# Nanobody variants against a nucleotidyltransferase domain-containing protein

The target was a nucleotidyltransferase domain-containing protein from the TACK group.

Target sequence: MSPWHLGVLTMPLRSLNGLRELFLRRRAELIKRQDELFSEFTRKITCKYRKCSIVLFGSRARGTHVSYSDYDVAVIFEKISDGFKLIEELRRLKPRGFSLDLIVFELKDLEDPLVKKMLSDCVILYDALKVSNILEKKINK

Starting nanobody, numbered sequentially along the chain: QLQLVESGGGLVQAGGSMRLSCAASRNIATYFMGWHRQAPGKQRELVAKIYNGYTDYADSVKGRFTISRDNTKNTVYLQMNSLKVEDTAVYYCAAETFSGDADYWGQGTQVTVSS

Predicted starting complex, target first:
Amino acid sequence: MSPWHLGVLTMPLRSLNGLRELFLRRRAELIKRQDELFSEFTRKITCKYRKCSIVLFGSRARGTHVSYSDYDVAVIFEKISDGFKLIEELRRLKPRGFSLDLIVFELKDLEDPLVKKMLSDCVILYDALKVSNILEKKINK
Amino acid sequence: QLQLVESGGGLVQAGGSMRLSCAASRNIATYFMGWHRQAPGKQRELVAKIYNGYTDYADSVKGRFTISRDNTKNTVYLQMNSLKVEDTAVYYCAAETFSGDADYWGQGTQVTVSS
């Protein structure tokens, strides 16, 4: 039996709720930080490449993700002249602190059935190319 | 996490052809995929890479080798034509995430080109 003032003790229900609340706050901070870093990344893309569209797909777009899930992102351009050079430039814009899977597409690639399936439950984050008309008509959700 | 298994290596005469396969344990659509090779006493070198639909090749194999991918089978191929003795090496399939935070490698497959 352990008295309160010795600190060795059985934890009261308020103390257990306090520890639970601290854990939940720390988890919420980690999630918010990841989302802020992701938003910073997408903003850097749009600042550098005005004529693009940015689409989130995968578990985060479906809302089935966990806190450590990758952000799955497609960046769509009207035309890409050098895909590996573009990817290197996009890598340089990414801040550390979150997991990202990225793929680039040209507008014409959205006609491919495999691409349509990949993006079937997407969230459009930026849409200078108006891909919303293409993806919304192809995805009945 | 991601496991890569190469197959298709062996002995071939100079001027011949061979196709290597790399089976991935999960979807590879967002990965940089590539073939590297290491000849005895040499540094490992990138031979071919593919990302989405974009391909690139080492100068020594351009026009002779073709990398391709079948995302429905999670498999990457290297078609090697007009083989030369200097193409003799262990060939490795590799994958890299966009973030560059992880690389995955197969165990390699031996290709031997005899004169």

All structures and shifts in binding described here were predicted by computation, and none was checked by measurement.

## CDR2 and CDR3 against the target's helix and strand

The first mutant was Tyr51Val/Asn52Met/Glu96Gln/Phe98Asp. Binder Tyr51 and Asn52 had hydrogen-bonded to a target strand, Glu96 had formed a salt bridge with target Arg91, and Phe98 had nestled among target Ile87, Leu90, Arg91, Leu100 and Leu102. Modeling suggested much looser binding than with the parent sequence, meaning the best design so far. No reliable pose emerged. Putting aspartate in a hydrophobic pocket was a plausible cost, though inseparable from the other changes.

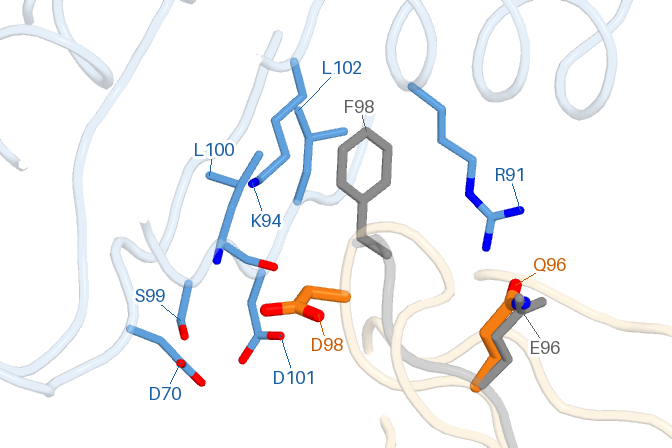
Phe98Asp and Glu96Gln are overlaid on the earlier pose near target Arg91, Leu100 and Leu102, with old side chains gray, new ones orange and target residues blue. Only one of the repeated predictions is pictured each time, with dashes for its possible hydrogen bonds; the discussion ignores those that don't recur across predictions.

Ala29Val/Ile50Trp/Glu96Asp/Ser99Trp altered the salt-bridging Glu96, the peripheral Ala29 and Ile50, and binder Ser99, which had touched target Lys94 and hydrogen-bonded to the backbone of target Leu100. Predicted binding was far down against the parent sequence. The complex could not be modeled with confidence, perhaps because the tryptophans lacked room.

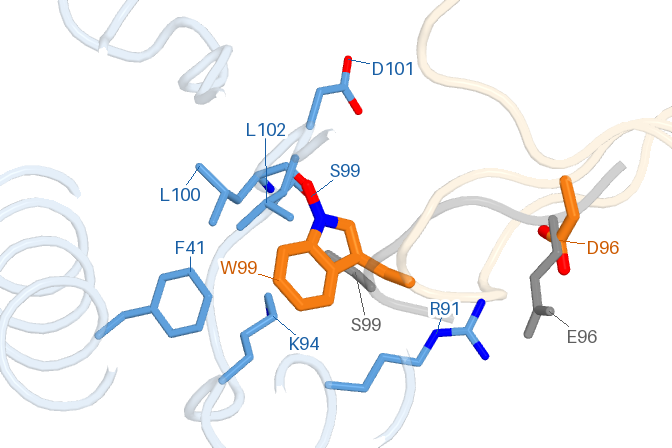
Ser99Trp and Glu96Asp are shown with target Arg91, Lys94 and Leu100.

Tyr54Thr removed a CDR2 ring that had rested on target Ile80, Gly83 and Phe84. Computed binding was worse than that of the parent sequence. Threonine reached only target Phe84, and binder Ser99 lost its hydrogen bond to target Leu100. A helix glycine leaves a shallow hollow, which the short side chain probably could not cover.

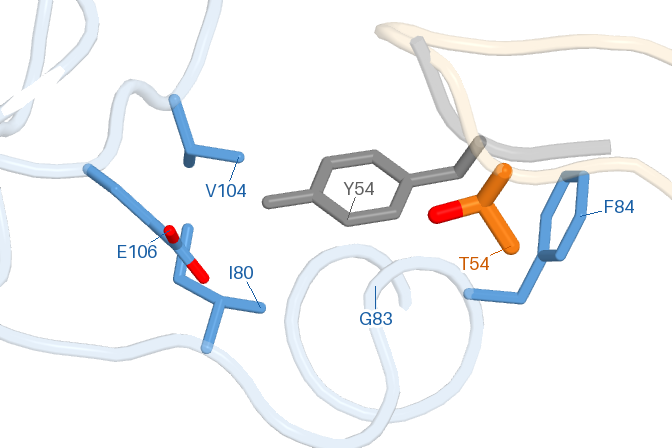
Tyr54Thr is shown beside target Ile80, Gly83 and Phe84.

Ile50Leu/Asn52Asp/Tyr54Arg/Thr55Phe replaced that same ring, along with Asn52, which had bonded to the backbone of target Val104, and Ile50 and Thr55, which had grazed target Phe84. The mutant was expected to fall far short of the parent sequence. Its placement was uncertain. Aspartate lacks asparagine's hydrogen-bond donor, which offered one possible explanation.

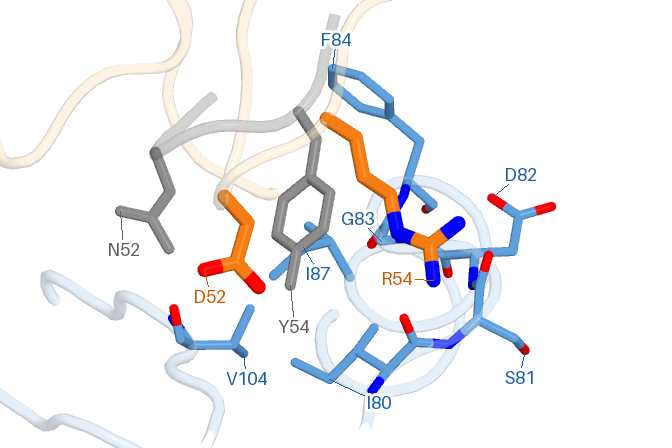
Asn52Asp and Tyr54Arg are overlaid on the earlier pose near target Ile80, Phe84 and Val104.

Asn52Met/Tyr54Leu put aliphatic side chains in place of the amide beside target Ile103 and Val104 and the ring over target Gly83. The model suggested greatly loosened binding relative to the parent sequence and gave no dependable contacts. Hydrophobicity alone apparently could not replace a backbone hydrogen bond and a flat ring together.

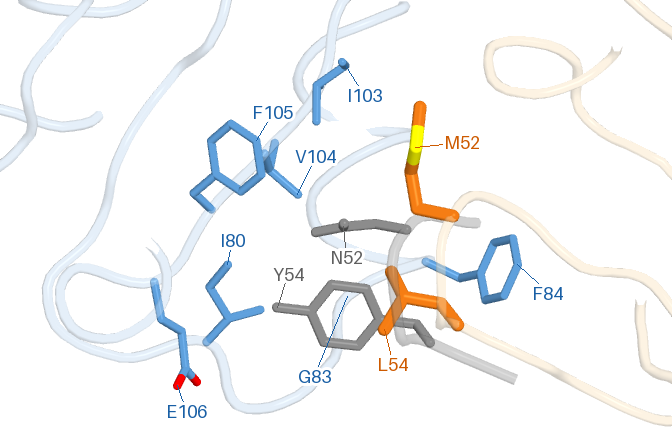
Tyr54Leu and Asn52Met appear with target Phe84, Ile103 and Val104.

## Around target Phe84

Phe32Trp/Ile50Val enlarged a CDR1 ring that had lain against target Phe84, Ile87 and Arg91, and trimmed a residue at the edge of target Phe84. Predicted binding was down from the parent sequence. With no trustworthy pose, crowding by the larger ring remained only a possibility.

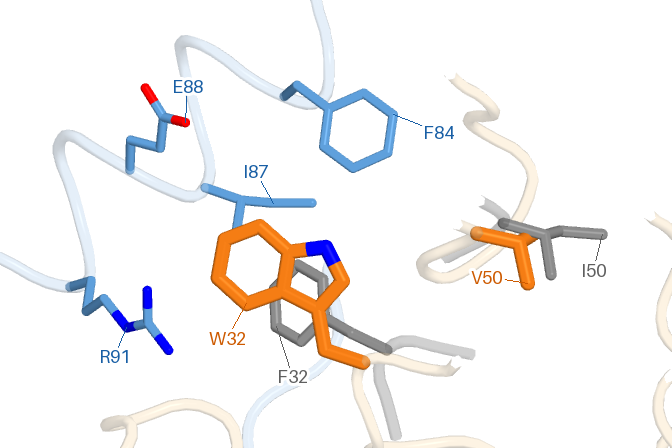
Phe32Trp and Ile50Val appear with target Phe84, Ile87 and Arg91.

Tyr51Arg replaced a residue that had contacted target Phe84 and Ile87 while hydrogen-bonding to the backbone of target Leu102. Modeled binding was on par with that of the parent sequence, which was retained. Arginine made the same contacts, presumably because it too combines a nonpolar stem with a hydrogen-bonding tip.

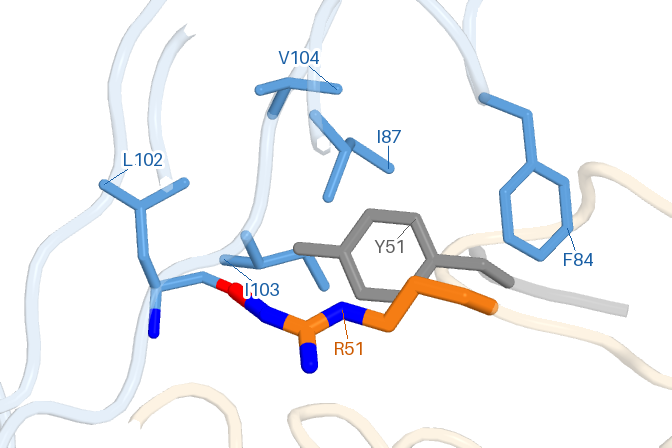
Tyr51Arg is shown among target Phe84, Ile87 and Leu102.

In Asn52Ile/Thr55Leu, the old asparagine had bonded to target Val104 and the old threonine had brushed target Phe84. The mutant was expected to bind less well than the parent sequence. No convincing complex was obtained. Isoleucine's side chain cannot hydrogen-bond, which may have mattered, although Thr55Leu could also have contributed.

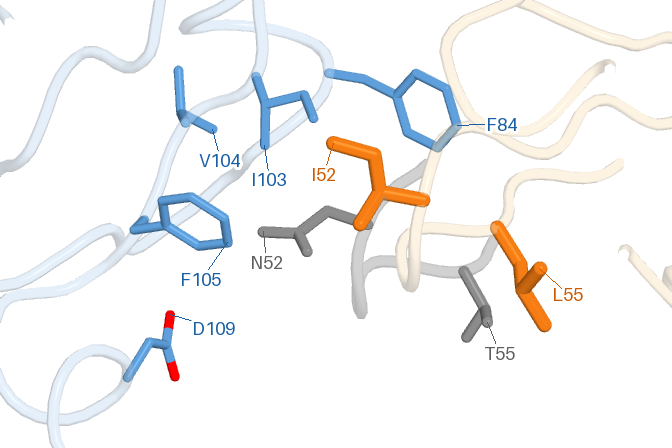
Asn52Ile and Thr55Leu are shown with target Phe84, Ile103 and Val104.

## The CDR3 pocket and the neighboring strand

Phe98Val/Ser99Arg shrank the binder ring lodged between the target's helix and strand, and replaced the serine bonded to target Leu100. Modeling pointed to far looser binding than with the parent sequence and left the pose unresolved. Valine may have underfilled the pocket, while arginine may have been repelled by target Arg91 and Lys94.

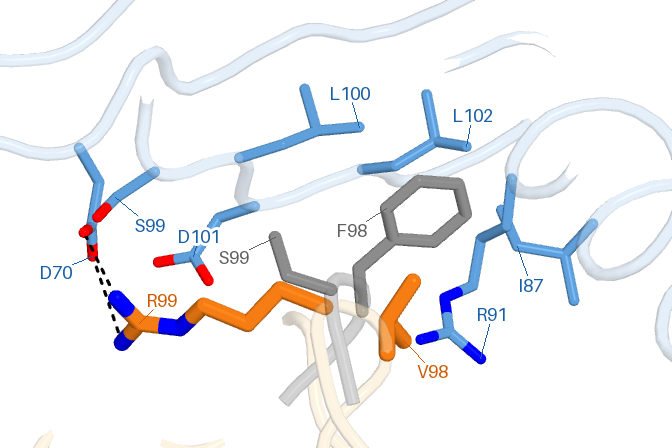
Phe98Val and Ser99Arg appear with target Ile87, Arg91 and Leu100.

Thr30Ser took a methyl group from a CDR1 residue touching target Asp101 and Ile103. Predicted binding was about flat against the parent sequence, and the change was not kept. Serine touched the same residues, so the methyl group seemed to add little in this setting.

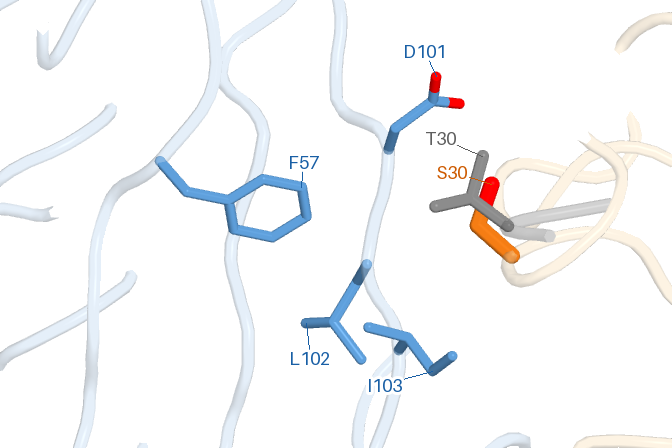
Thr30Ser is shown beside target Asp101 and Ile103.

Thr30Ser/Tyr51Gln/Asn52Leu/Tyr54Trp combined that change with replacements of the CDR2 residues that had bonded to target Leu102 and Val104 and covered target Phe84. Computed binding was far worse than that of the parent sequence. No contacts could be assigned reliably. Since Thr30Ser alone had been tolerated, the loss probably arose in CDR2.

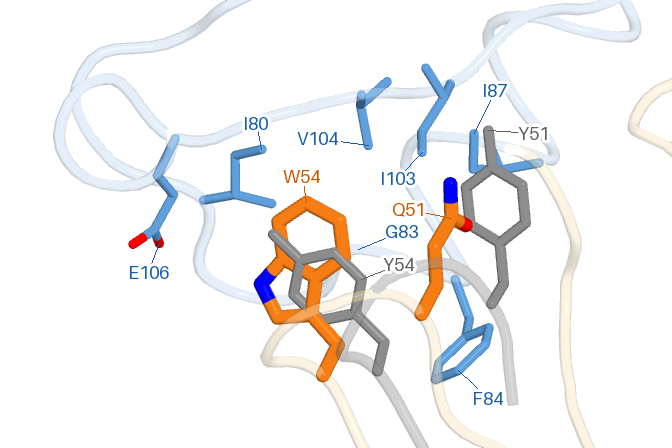
Tyr54Trp and Tyr51Gln appear with target Ile80, Phe84, Ile87 and Val104.

Glu96Tyr/Phe98Gln replaced the acid paired with target Arg91 and the ring beside target Leu90, Leu100 and Leu102. The mutant was expected to trail the parent sequence by a wide margin, and it could not be placed with confidence. Every mutant lacking binder Phe98 had fared very poorly, consistent with a pocket that needs a large hydrophobic group, although none changed that position alone.

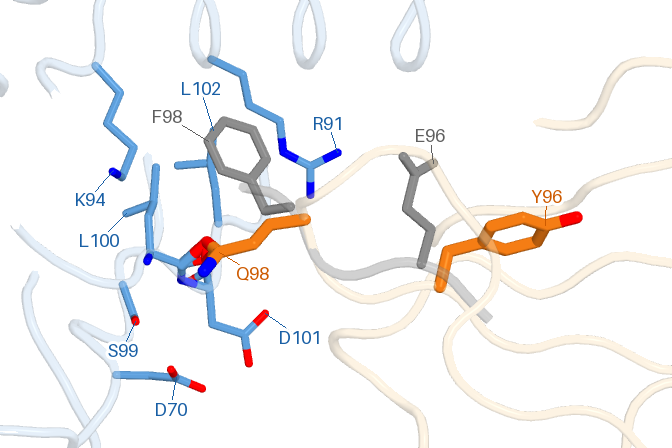
Phe98Gln and Glu96Tyr are shown with target Arg91, Leu100 and Leu102.

## CDR2 around target Gly83 and Val104

Tyr51Trp enlarged the ring that had lain on target Phe84 and Ile87 and bonded to target Leu102. The modeled complex suggested tighter binding, and this mutant became the parent sequence. Tryptophan gave up the hydrogen bond but additionally reached target Gly83 and Val104. Binder Phe98 gained contact with target Phe41 and Lys94, and binder Asp101 hydrogen-bonded to target Ser99. Broader packing likely outweighed the lost bond.

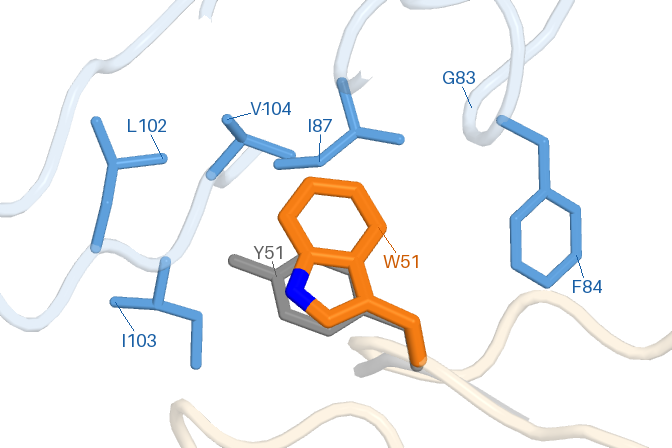
Tyr51Trp is shown among target Gly83, Phe84, Ile87 and Val104.

Thr30Ser/Tyr54Trp was built on this Trp51 parent, where Thr30 had touched target Asp101, Leu102 and Ile103, and Tyr54 had covered target Ile80, Gly83 and Phe84. Predicted binding went down. Tryptophan kept the tyrosine's partners, but serine retained only target Asp101. In CDR3, Phe98 lost target Phe41, and binder Ser99 and Asp101 lost their hydrogen bonds to the target. A weaker hold along the strand was a plausible cause.

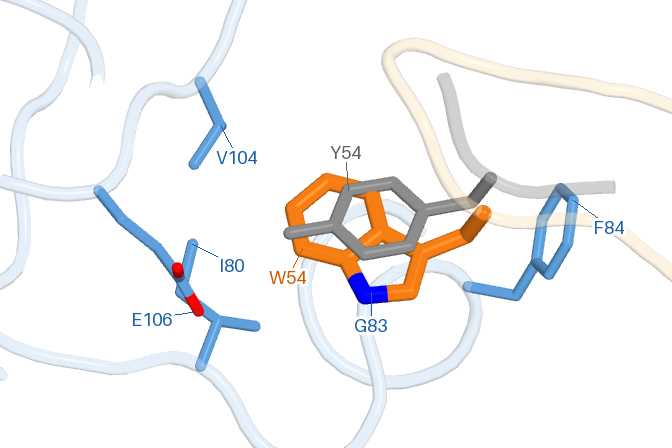
Tyr54Trp appears beside target Ile80, Gly83 and Phe84.

Asn52Leu/Ser99Ile replaced small polar residues that had bonded to the target backbone at Val104 and Leu100, respectively. Modeled binding was much worse than that of the parent sequence, with no credible pose. Exposed backbone groups need polar partners, and covering them with hydrocarbon was probably costly.

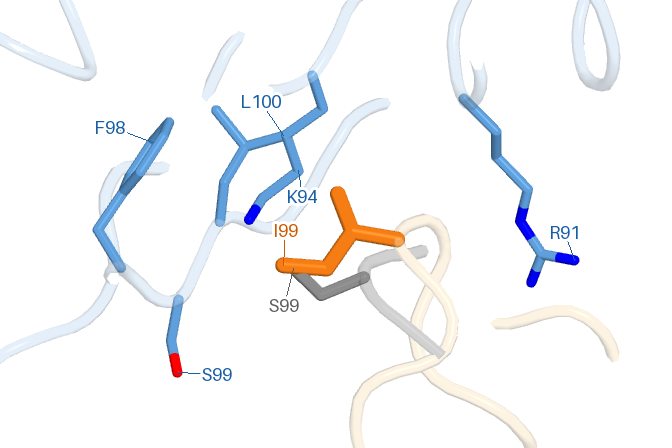
Ser99Ile is overlaid on the earlier pose near target Lys94 and Leu100.

Gly53Arg/Tyr54Trp changed a glycine that had made no lasting target contact and the ring over target Ile80, Gly83 and Phe84. The mutant was expected to surpass the parent sequence, and both changes were carried forward with Trp51. Arg53 formed salt bridges with target Glu106 and Asp109, Trp54 extended to target Val104, and Trp51 gained target Leu102. Binder Asn52 lost its packing against target Val104, and binder Thr97 its backbone bond to target Arg91. Charge pairing offered a likely reason for the gain, but neither change was tested alone.

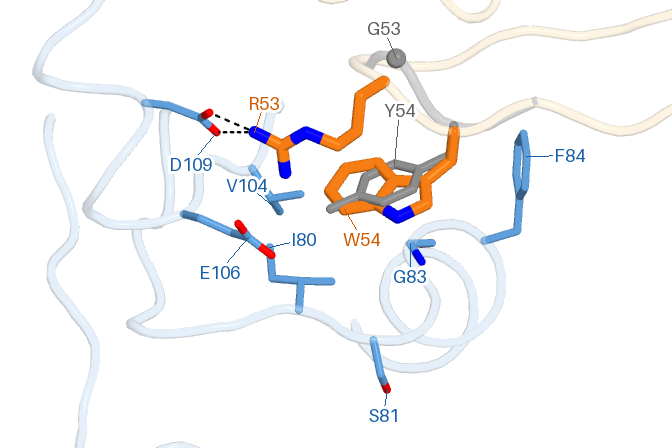
Tyr54Trp and Gly53Arg are shown with target Phe84, Val104, Glu106 and Asp109.

## CDR1 and the adjacent loops

Thr30Ser was then made in the Trp51/Arg53/Trp54 parent, where threonine had contacted target Phe57, Asp101 and Ile103. The modeled complex suggested looser binding. Serine hydrogen-bonded to target Asp101 and still touched target Ile103, but no longer reached target Phe57. Binder Phe98 lost target Phe41 and Lys94, and binder Asp101 lost its bond to target Ser99. The once dispensable methyl group seemed to matter when it had more to pack against.

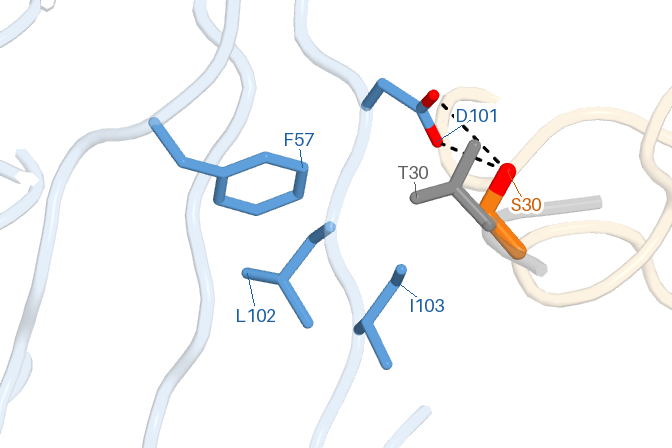
Thr30Ser appears with target Phe57, Asp101 and Ile103.

Phe32Ile/Trp51Tyr/Glu96Gln/Asp101Pro spanned all three binder loops. Phe32 had touched target Phe84, Ile87 and Arg91, and Trp51 had touched target Phe84, Ile87 and Leu102 through Val104. Glu96 by then only skimmed target Arg91, while binder Asp101 had bonded to target Ser99. Predicted binding was up against the parent sequence, and the changes were kept.

Ile32 contacted only target Phe84, Gln96 stayed marginal, and Pro101 had no persistent target contact. The restored Tyr51 lay against target Phe84, Ile87 and Val104 and bonded to the target backbone at Leu102 and Val104, while binder Ser99 regained target Lys94. The tyrosine's bonds may have helped, and proline may have stiffened CDR3, but no single change could be credited.

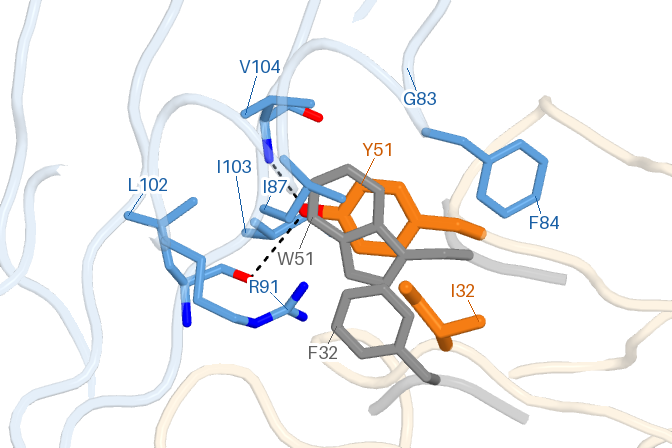
Trp51Tyr and Phe32Ile are shown with target Phe84, Ile87, Leu102 and Val104.

## The whole interface

That mutant was the best overall and was predicted to bind far better than the starting nanobody. It carried Phe32Ile/Gly53Arg/Tyr54Trp/Glu96Gln/Asp101Pro.

Final sequence: QLQLVESGGGLVQAGGSMRLSCAASRNIATYIMGWHRQAPGKQRELVAKIYNRWTDYADSVKGRFTISRDNTKNTVYLQMNSLKVEDTAVYYCAAQTFSGPADYWGQGTQVTVSS

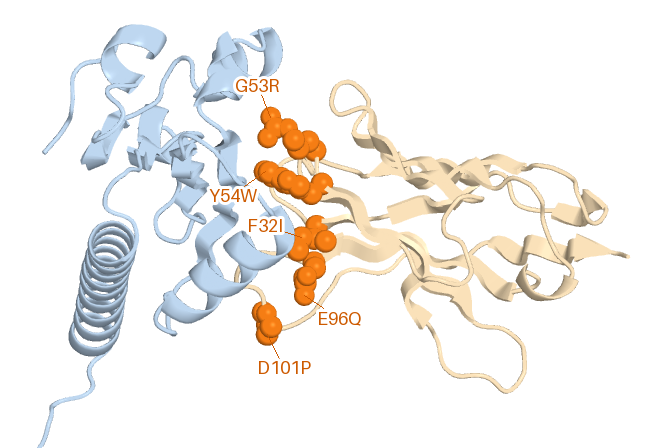
The whole final complex is shown with the target pale blue, the binder pale orange and side chains that differ from the start as orange spheres.

The predictions favored hydrophobic packing between the target's helix and strand, combined with hydrogen bonds to the strand's backbone. Binder Phe98 filled the pocket around target Ile87, Leu90, Leu100 and Leu102, and a large aromatic at binder position 54 covered target Gly83 and Phe84. Binder position 51 accepted tyrosine, tryptophan or arginine, all long enough to reach both helix and strand. The small polar Asn52 and Ser99 of the binder supplied further bonds to the backbone.

At the edges, the favored design had threonine at position 30 and arginine at 53, the latter facing target Glu106 and Asp109. It needed neither a ring at binder position 32 nor an acid at 96.

The predictions argued against shrinking binder Tyr54 to threonine or, in the more closely packed interface, Thr30 to serine. They also disfavored mutants that removed the ring of binder Phe98, put hydrophobic or acidic residues at 52, or added bulk at 99, although that evidence came entirely from combined changes.